# Redesigning an antibody against a PaaI family thioesterase

The target is a PaaI family thioesterase from *Vibrio aestuarianus*: MTAQIVATEKMQGYRGVMQGGLISTLHDSAMTHCLFAKDIHAMTAELTVRYLSPVPLYQSLTVETTLIKQKRTIYYLDSSIFCGEQCLSTATAKFMCQGNNEYFKK

The starting antibody Fv, numbered sequentially along each chain: VH: QVQLVQSGAEVKKPGSSVKVSCKASGGNPSVYLLSWVRQAPGQGLEWMGRILSRTGITNYAQKFQGRVTITADKSTSTAYMELSSLRSEDTAVYYCARREYKPRGDEKDRLYWGQGTLVTVSS VL: DIQMTQSPSSVSASVGDRVTITCRASQGISGGLAWYQQTPGKAPKLLIYAASKLESGVPSRFSGSGSGTDFTLTISSLQPEDFATYYCQQHGGQPSTFGPGTKVDIK

Predicted starting complex, target first:
């Protein structure tokens, strides 16, 4: 799954660049949407973010997310943020399935 | 280290298609994109398009939209660029270029180039 | 598409000279700019990425500066191996585009 966004001044941290917390939120939101598009209801259990280069404001950004694998109730996802051809940030995550009916299902 | 090896030179007739391959060996990249760039004899560099490593999503320069198809085969670590409806103006050296990014923050970005593939379009 | 221009189109210079090449984007690209060196018959070689960061193994006589729309490559003291064509490439917007090149010739 990919998404295009334009960073604005409301996302600003240090002069002219996107705040690190917002970068983390962008990764997490994109990964959550990736799972939702697959009808998977899971919540973030672990998120690791790498800040490779400053994320500029007022530029189109591409967020690429991928479901890497599933082991039982754990979903493993990756996410990358690009500006043009340059990768600015990456993230890895574990999402835990929100079991609701497994108790009575089998 | 990654090495990019491209397929050999080709001679094509106008109206036909060409498919150039770019095989990567070595290295263990986590995230990369691969671009195709061409250079006509005596001319500058011209960006054609790129493919993202994990999703296979492409972006093409408007000039080539509708004529170029970039694909990748993860099992063979090989990318392809196919250009259709060839014209004499498509005579050029075609390069693949791979930008690798690591999820670890203390490794530098790496850019690798293939050796180039001459495609000659003549009747 | 973002158009890139370069100035000058060519320059004749002597070993030891300071050479400055400029690149201008038709709209803002922040720091998403790279500089390449190319000798005839060879693939381009990356010199500078992110407008100002020196690629590993590139001599320190090469430097890059600029932001937004205006960017500069500087060779502080030209060496015999530096006679080549230099290209800028923007990768801050989609699609990526190259400048037309600047040829640096021996005087």
């Amino acid at each position: 799954m990919t998404a295009q966004i334009v960073a604005t001044e409301k996302m600003q941290g240090y002069r002219g660049v996107m705040q690190g917390g917002l970068i983390s939120t962008l990764h997490d939101s994109a990964m959550t949407h990736c799972l939702f598009a697959k009808d998977i209801h899971a919540m973030t259990a672990e998120l690791t973010v790498r800040y490779l280069s400053p994320v500029p404001l007022y530029q189109s950004l591409t967020v690429e997310t991928t479901l890497i694998k599933q082991k039982r109730t754990i979903y493993y996802l990756d996410s990358s943020i690009f500006c043009g051809e340059q990768c600015l940030s990456t993230a890895t995550a574990k999402f835990m399935c929100q079991g609701n009916n497994e108790y009575f299902k089998k | 280290q990654v090495q990019l090896v491209q397929s050999g030179a080709e001679v094509k007739k106008p109206g036909s298609s060409v498919k150039v391959s770019c095989k990567a060996s070595g290295g263990n990249p986590s995230v990369y994109l691969l671009s195709w760039v061409r250079q006509a004899p005596g001319q500058g560099l011209e960006w054609m398009g790129r493919i993202l490593s994990r999703t296979g999503i492409t972006n093409y320069a408007q000039k080539f939209q509708g004529r170029v198809t970039i694909t990748a085969d993860k099992s063979t670590s090989t990318a392809y660029m196919e250009l259709s409806s060839l014209r004499s103006e498509d005579t050029a050296v075609y390069y693949c270029a791979r930008r690798e990014y690591k999820p670890r923050g203390d490794e530098k970005d790496r850019l690798y180039w293939g050796q180039g593939t001459l495609v000659t379009v003549s009747s | 598409d973002i158009q890139m221009t370069q100035s000058p189109s060519s320059v004749s210079a002597s070993v030891g000279d300071r050479v400055t090449i400029t690149c201008r984007a038709s709209q803002g690209i922040s720091g998403g700019l790279a500089w390449y060196q190319q000798t005839p018959g060879k693939a381009p070689k990356l010199l500078i990425y992110a407008a100002s960061k020196l690629e590993s193994g590139v001599p320190s006589r090469f430097s890059g500066s600029g932001s937004g729309t205006d960017f500069t490559l500087t060779i502080s003291s030209l060496q015999p191996e530096d006679f080549a064509t230099y290209y800028c490439q923007q990768h801050g917007g989609q699609p990526s585009t190259f400048g037309p090149g600047t040829k640096v010739d021996i005087k």

All structures and changes in binding described here are computed predictions, not measurements.

## Heavy-chain L33F and G105F, light-chain K53E

Heavy-chain L33 rests against target E85 and G105 grazes target R50, while light-chain K53 has no steady partner. The variant is a poorer predicted binder than the start. It cannot be placed reliably on the target, leaving the cause unclear.

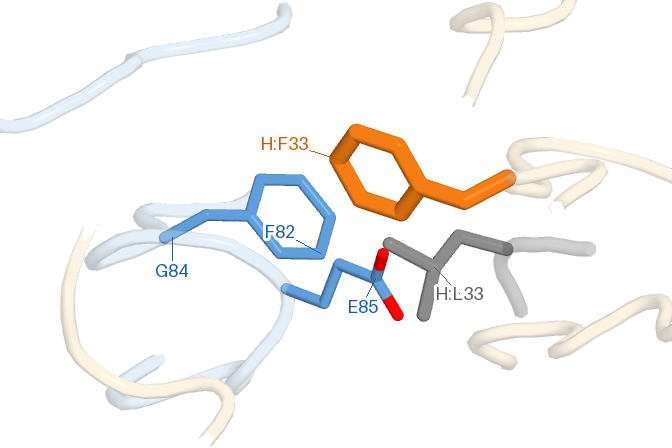
Heavy-chain L33F, old side chain gray and new orange, with target F82, G84 and E85 in blue. The close-ups each come from a single predicted structure, whose polar contacts are dashed; the text counts only contacts that most of the models share.

## Heavy-chain I57R and R99Y, light-chain S30M

Heavy-chain I57 touches target T2, R99 forms a salt bridge with target E85, and light-chain S30 brushes target P56. The calculation disfavors the variant. Its pose is uncertain, but removing a positive partner for E85 may hurt.

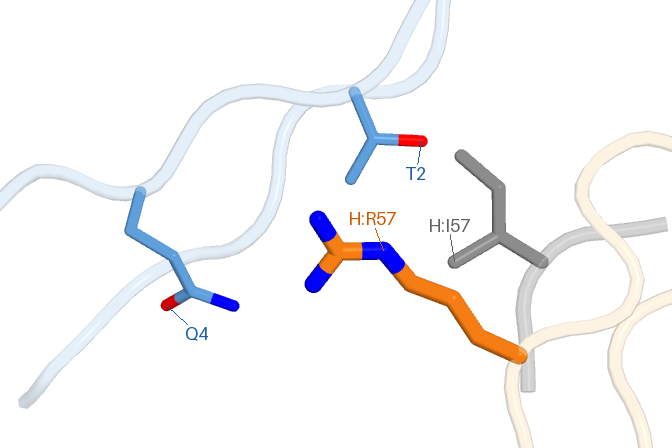
Heavy-chain I57R with target T2 and Q4.

## Heavy-chain K102T, P103D and R104D

P103 makes a backbone hydrogen bond to target R50, which R104 skims; K102 has no lasting contact. This variant falls behind the start in the prediction, with no dependable structure to explain why.

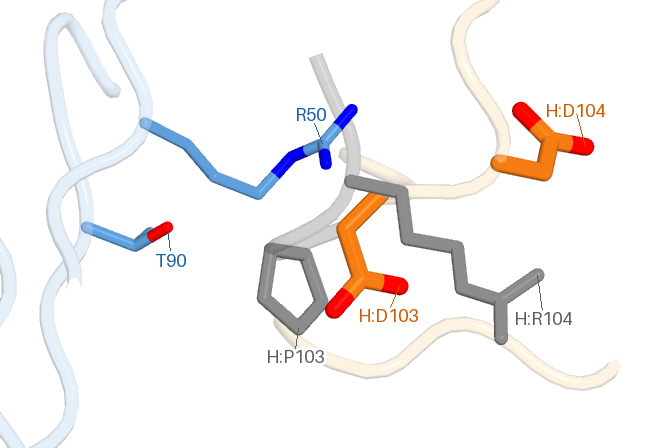
Heavy-chain P103D and R104D with target R50 and T90.

## Heavy-chain P103G, light-chain Q94V and S96K

Heavy-chain P103 bonds to target R50, light-chain Q94 hydrogen-bonds to target G84's backbone, and S96 grazes target E85. Predicted binding is poorer. No clear pose emerges, though valine's side chain cannot supply glutamine's hydrogen bond.

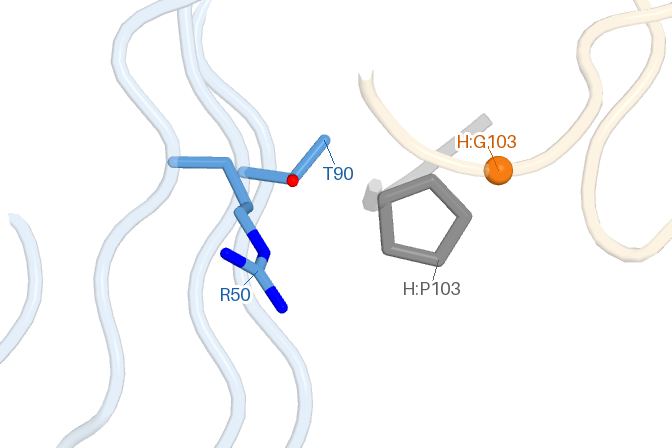
Heavy-chain P103G, overlaid on the earlier pose, with target R50 and T90.

## Heavy-chain R54Y, light-chain G93K

Heavy-chain R54 forms a salt bridge with target D78, and light-chain G93 just reaches target G84. The calculation disfavors the pair, so the start remains the best design so far. Placement is uncertain, but losing that charge pair is a plausible cost.

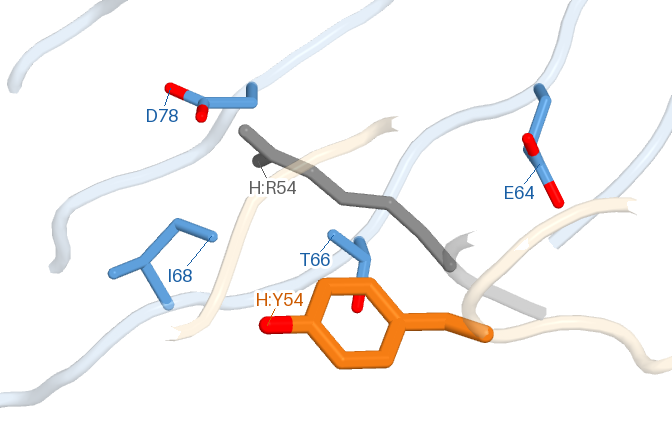
Heavy-chain R54Y with target E64, T66, I68 and D78.

## Light-chain G32Y and H91Y

G32 scarcely meets target Q86, while H91 lies against target E85, their backbones hydrogen-bonded. The variant is a better predicted binder, and both replacements carry forward.

Y32 packs against target C83 and Q86, and Y91 keeps the backbone bond while leaning on Q86. The pose shifts, pairing heavy-chain R50 with target E64. The rings probably fill unused space, though neither can be credited alone.

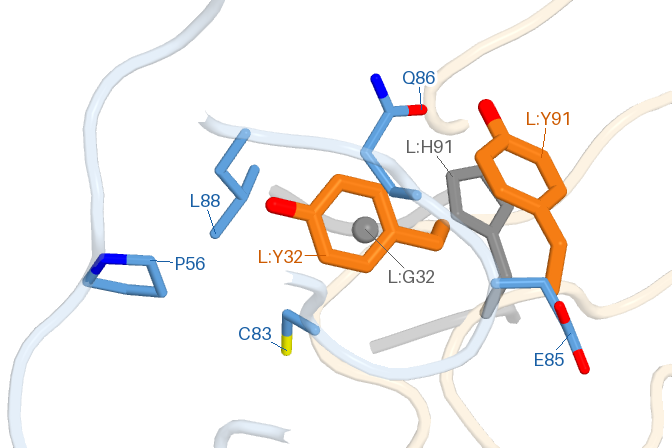
Light-chain H91Y and G32Y with target P56, C83, E85, Q86 and L88.

## Heavy-chain R104S, light-chain Y32L and Q94T

Heavy-chain R104 shares a backbone bond with target Y51. Light-chain Y32 covers target C83 and Q86, and Q94 bonds to target G84. The prediction is about level with the best design so far, which stays.

In a shifted pose, S104's backbone bonds to target R50, T94 loses the G84 bond, and L32 keeps tyrosine's partners. Gains and losses may cancel.

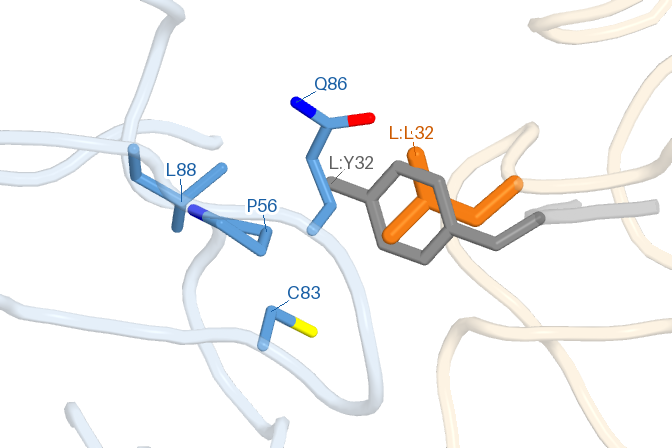
Light-chain Y32L with target P56, C83, Q86 and L88.

## Heavy-chain L52D, K102T and P103D

Heavy-chain L52 sits against target F82. K102 and P103 brush target L52, and P103 also grazes target Y51. The variant comes out ahead in the prediction and is kept.

D52 hydrogen-bonds to target S80, despite the like charge of nearby target E64. D103 forms a salt bridge with target R50, and heavy-chain R54 regains one with target D78. These polar pairings may outweigh the repulsion. K102T and P103D lost earlier alongside R104D, so context evidently matters.

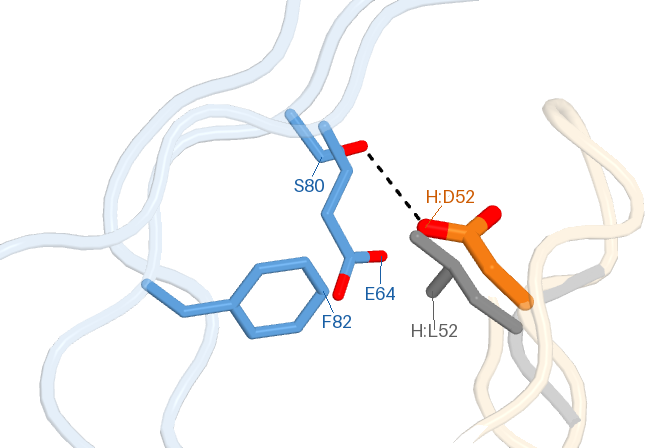
Heavy-chain L52D with target E64, S80 and F82.

## Heavy-chain S30D and L33V, light-chain Q94T

Heavy-chain S30 lacks a steady partner, L33 touches target F82, and light-chain Q94 bonds to target G84 and E85. The calculation favors this variant, making it the best design so far.

D30 adds a salt bridge to target R50, while the smaller V33 and T94 retain F82 packing and the E85 bond, respectively. The added charge pair is a possible explanation, though it is not tested alone.

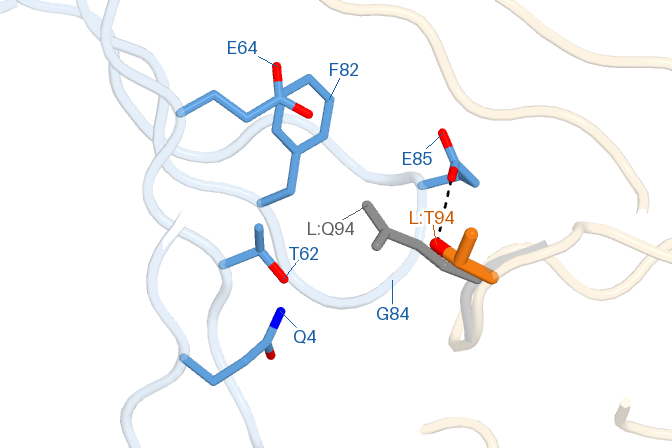
Light-chain Q94T with target Q4, T62, E64, F82, G84 and E85.

## Heavy-chain T55H, light-chain S30V and T94F

All three original residues make hydrogen bonds: heavy-chain T55 to target E64 and T66, light-chain S30 to target Q59, and T94 to target E85. The result is a poorer predicted binder.

H55 contacts target E64–T66 and D78–S80, and V30 meets target P56 and Q59, but F94 only skims target G84. Losing the light-chain hydrogen bonds may outweigh the added packing.

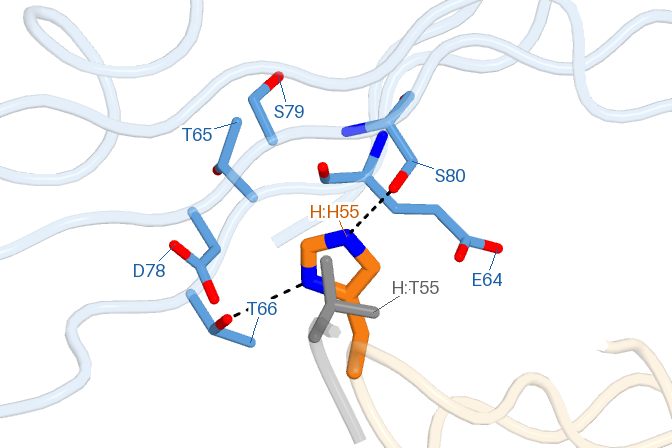
Heavy-chain T55H with target E64–T66 and D78–S80.

## Heavy-chain D103Y, light-chain S30Y and Y91T

Heavy-chain D103 pairs with target R50, light-chain S30 bonds to target Q59, and Y91 engages target E85 and Q86. This variant comes out far behind in the prediction.

Y103 packs against target R50 and T90–T92, while Y30 and T91 retain their predecessors' partners. However, target R50 loses its salt bridges to both heavy-chain D103 and D30, a likely source of the drop.

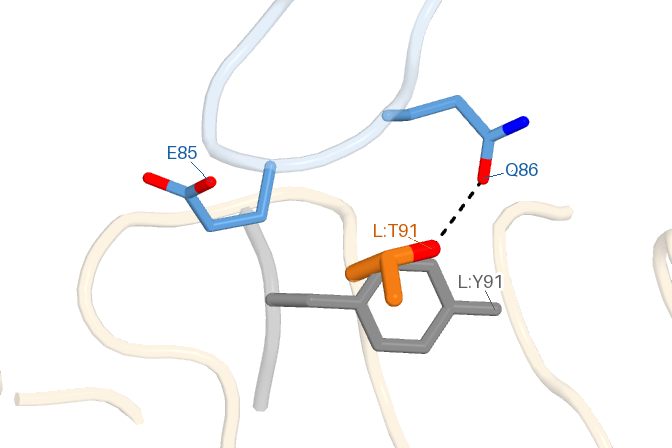
Light-chain Y91T with target E85 and Q86.

## Heavy-chain V31T, light-chain S30I and G93S

Heavy-chain V31 rests on target T90, light-chain S30 bonds to target Q59, and G93 grazes target G84 and E85. The calculation disfavors the combination.

T31 disengages, I30 trades the hydrogen bond for packing, and S93 adds little. Heavy-chain D30 also loses its salt bridge, which may contribute.

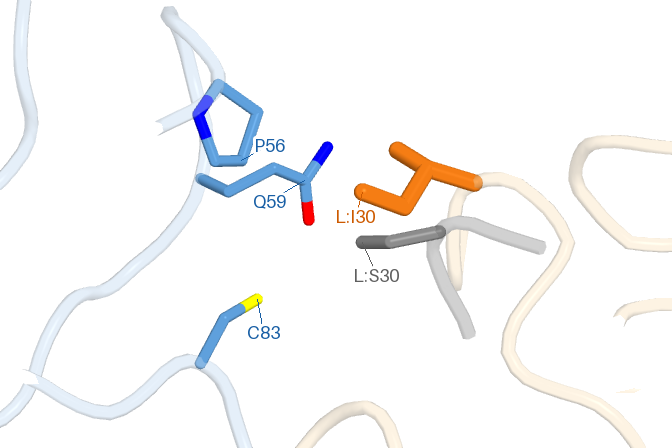
Light-chain S30I with target P56, Q59 and C83.

## Heavy-chain I57R and D109M

I57 lies against target T2 and E64, and D109 brushes target Q86. The variant is a poorer predicted binder.

R57 hydrogen-bonds to T2 but forms no salt bridge with E64, and M109 finds no partner. Heavy-chain T55 loses its E64 bond, suggesting a disturbed loop.

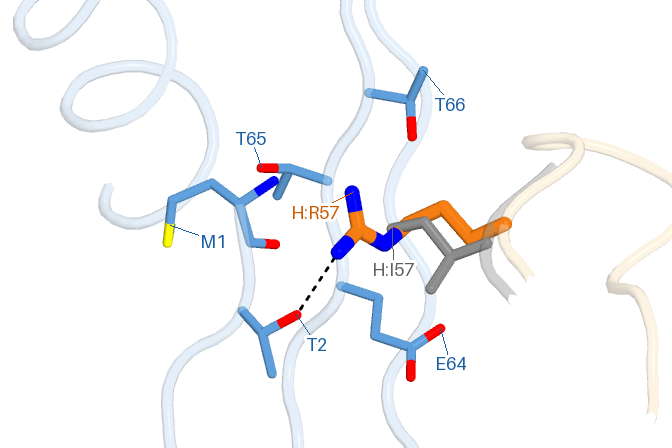
Heavy-chain I57R with target M1, T2 and E64–T66.

## Heavy-chain N59F, light-chain Y91H and S96I

Target E85 hydrogen-bonds with heavy-chain N59 and the backbone of light-chain Y91, and lightly touches S96. In the prediction, this variant trails the best design so far.

H91 keeps the backbone bond and I96 packs against E85, but F59 loses contact. Exchanging a polar partner for a greasy neighbor probably suits the glutamate poorly.

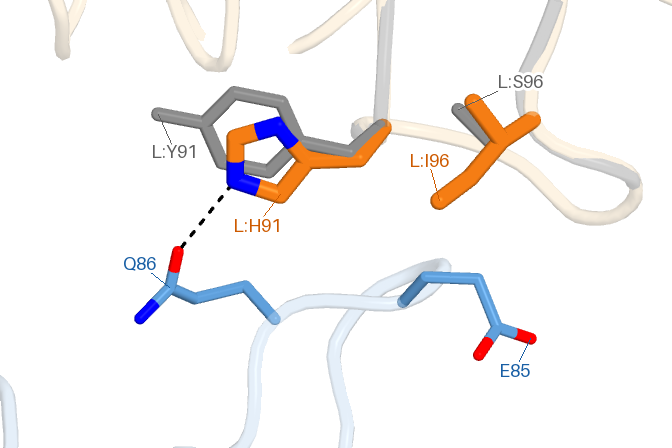
Light-chain Y91H and S96I with target E85 and Q86.

## Heavy-chain D30G, light-chain Y91L and G93Y

Heavy-chain D30 pairs with target R50, light-chain Y91 engages target E85 and Q86, and G93 skims target G84 and E85. Predicted binding is poorer.

G30 gives up the salt bridge, L91 bonds through its backbone but loses Q86 packing, and Y93 makes only glancing contacts. Either loss could be responsible.

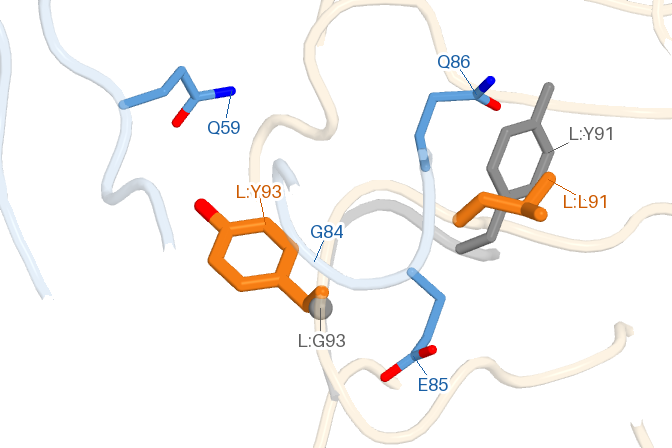
Light-chain Y91L and G93Y with target Q59 and G84–Q86.

## Heavy-chain G56L and G105P, light-chain G92S

Neither heavy-chain glycine contacts the target consistently, and light-chain G92 just reaches target C83 and G84. The variant is favored by the calculation and carried forward.

The new residues add no contacts. Elsewhere, heavy-chain D30 gains packing against target R50, and light-chain S30 loses its hydrogen bond. This does not clearly explain the gain, though replacing glycines might steady the loops.

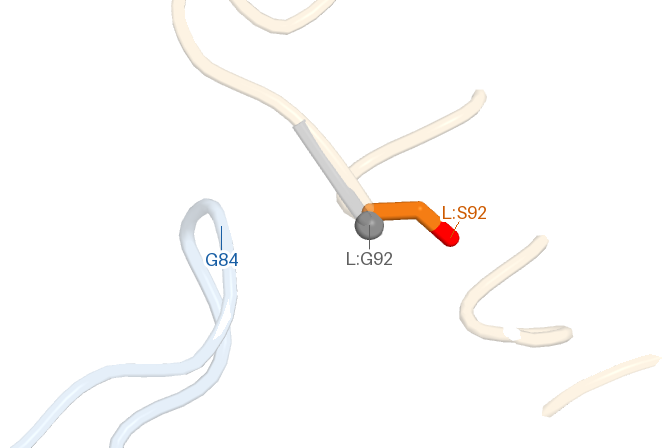
Light-chain G92S with target G84.

## Heavy-chain P29Y, light-chain G31N

Neither original residue has a steady target partner. The variant comes out behind in the prediction.

The replacements find no partners either, but heavy-chain D30 loses packing against target R50. Perhaps proline helps position its neighbor.

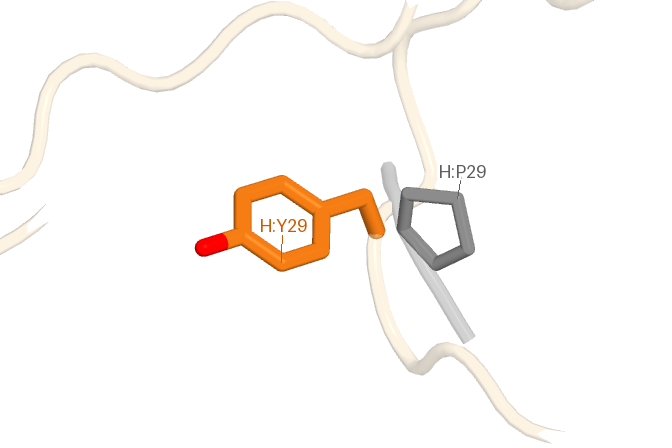
Heavy-chain P29Y, with no target residue close enough to draw.

## The resulting design

The best design overall is a far better predicted binder than the start, with a confidently modelled interface. It carries heavy-chain S30D, L33V, L52D, G56L, K102T, P103D and G105P, plus light-chain G32Y, H91Y, G92S and Q94T.

Its sequence: VH: QVQLVQSGAEVKKPGSSVKVSCKASGGNPDVYVLSWVRQAPGQGLEWMGRIDSRTLITNYAQKFQGRVTITADKSTSTAYMELSSLRSEDTAVYYCARREYTDRPDEKDRLYWGQGTLVTVSS VL: DIQMTQSPSSVSASVGDRVTITCRASQGISGYLAWYQQTPGKAPKLLIYAASKLESGVPSRFSGSGSGTDFTLTISSLQPEDFATYYCQQYSGTPSTFGPGTKVDIK

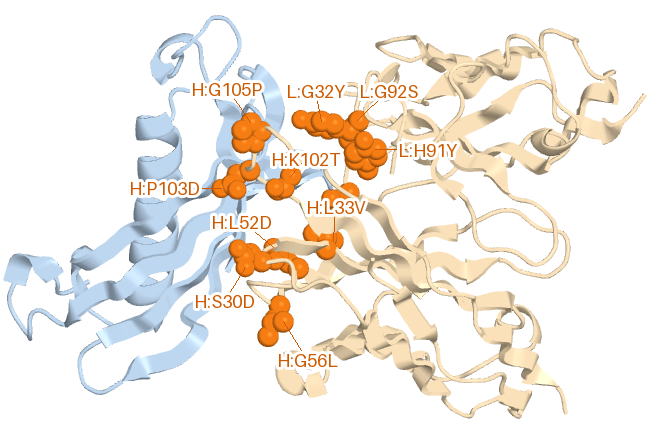
The final complex, target pale blue and binder pale orange, with changed side chains as orange spheres.

## What this target wants from a binder

Because replacements always come in groups, individual preferences are inferred. The predictions favor complementary charges: heavy-chain D30 and D103 for target R50, heavy-chain R54 for target D78, and heavy-chain R50 for target E64 and E85. They also favor compact hydrogen-bonding partners, with heavy-chain N59 and light-chain T94 at target E85, and heavy-chain D52 and T55 at target S80 and E64, respectively.

Packing completes the modelled interface. Heavy-chain V31, V33 and I57 offer aliphatic side chains to target T90, F82 and T2, and heavy-chain Y101 meets target C87. Light-chain Y32 and Y91 cover target Q86, although leucine may serve at position 32.

The predictions disfavor variants that remove salt bridges, swap target E85's polar partners for hydrophobic ones, or put a larger, greasier residue at light-chain position 30. Extra packing does not appear to compensate for lost charge pairs.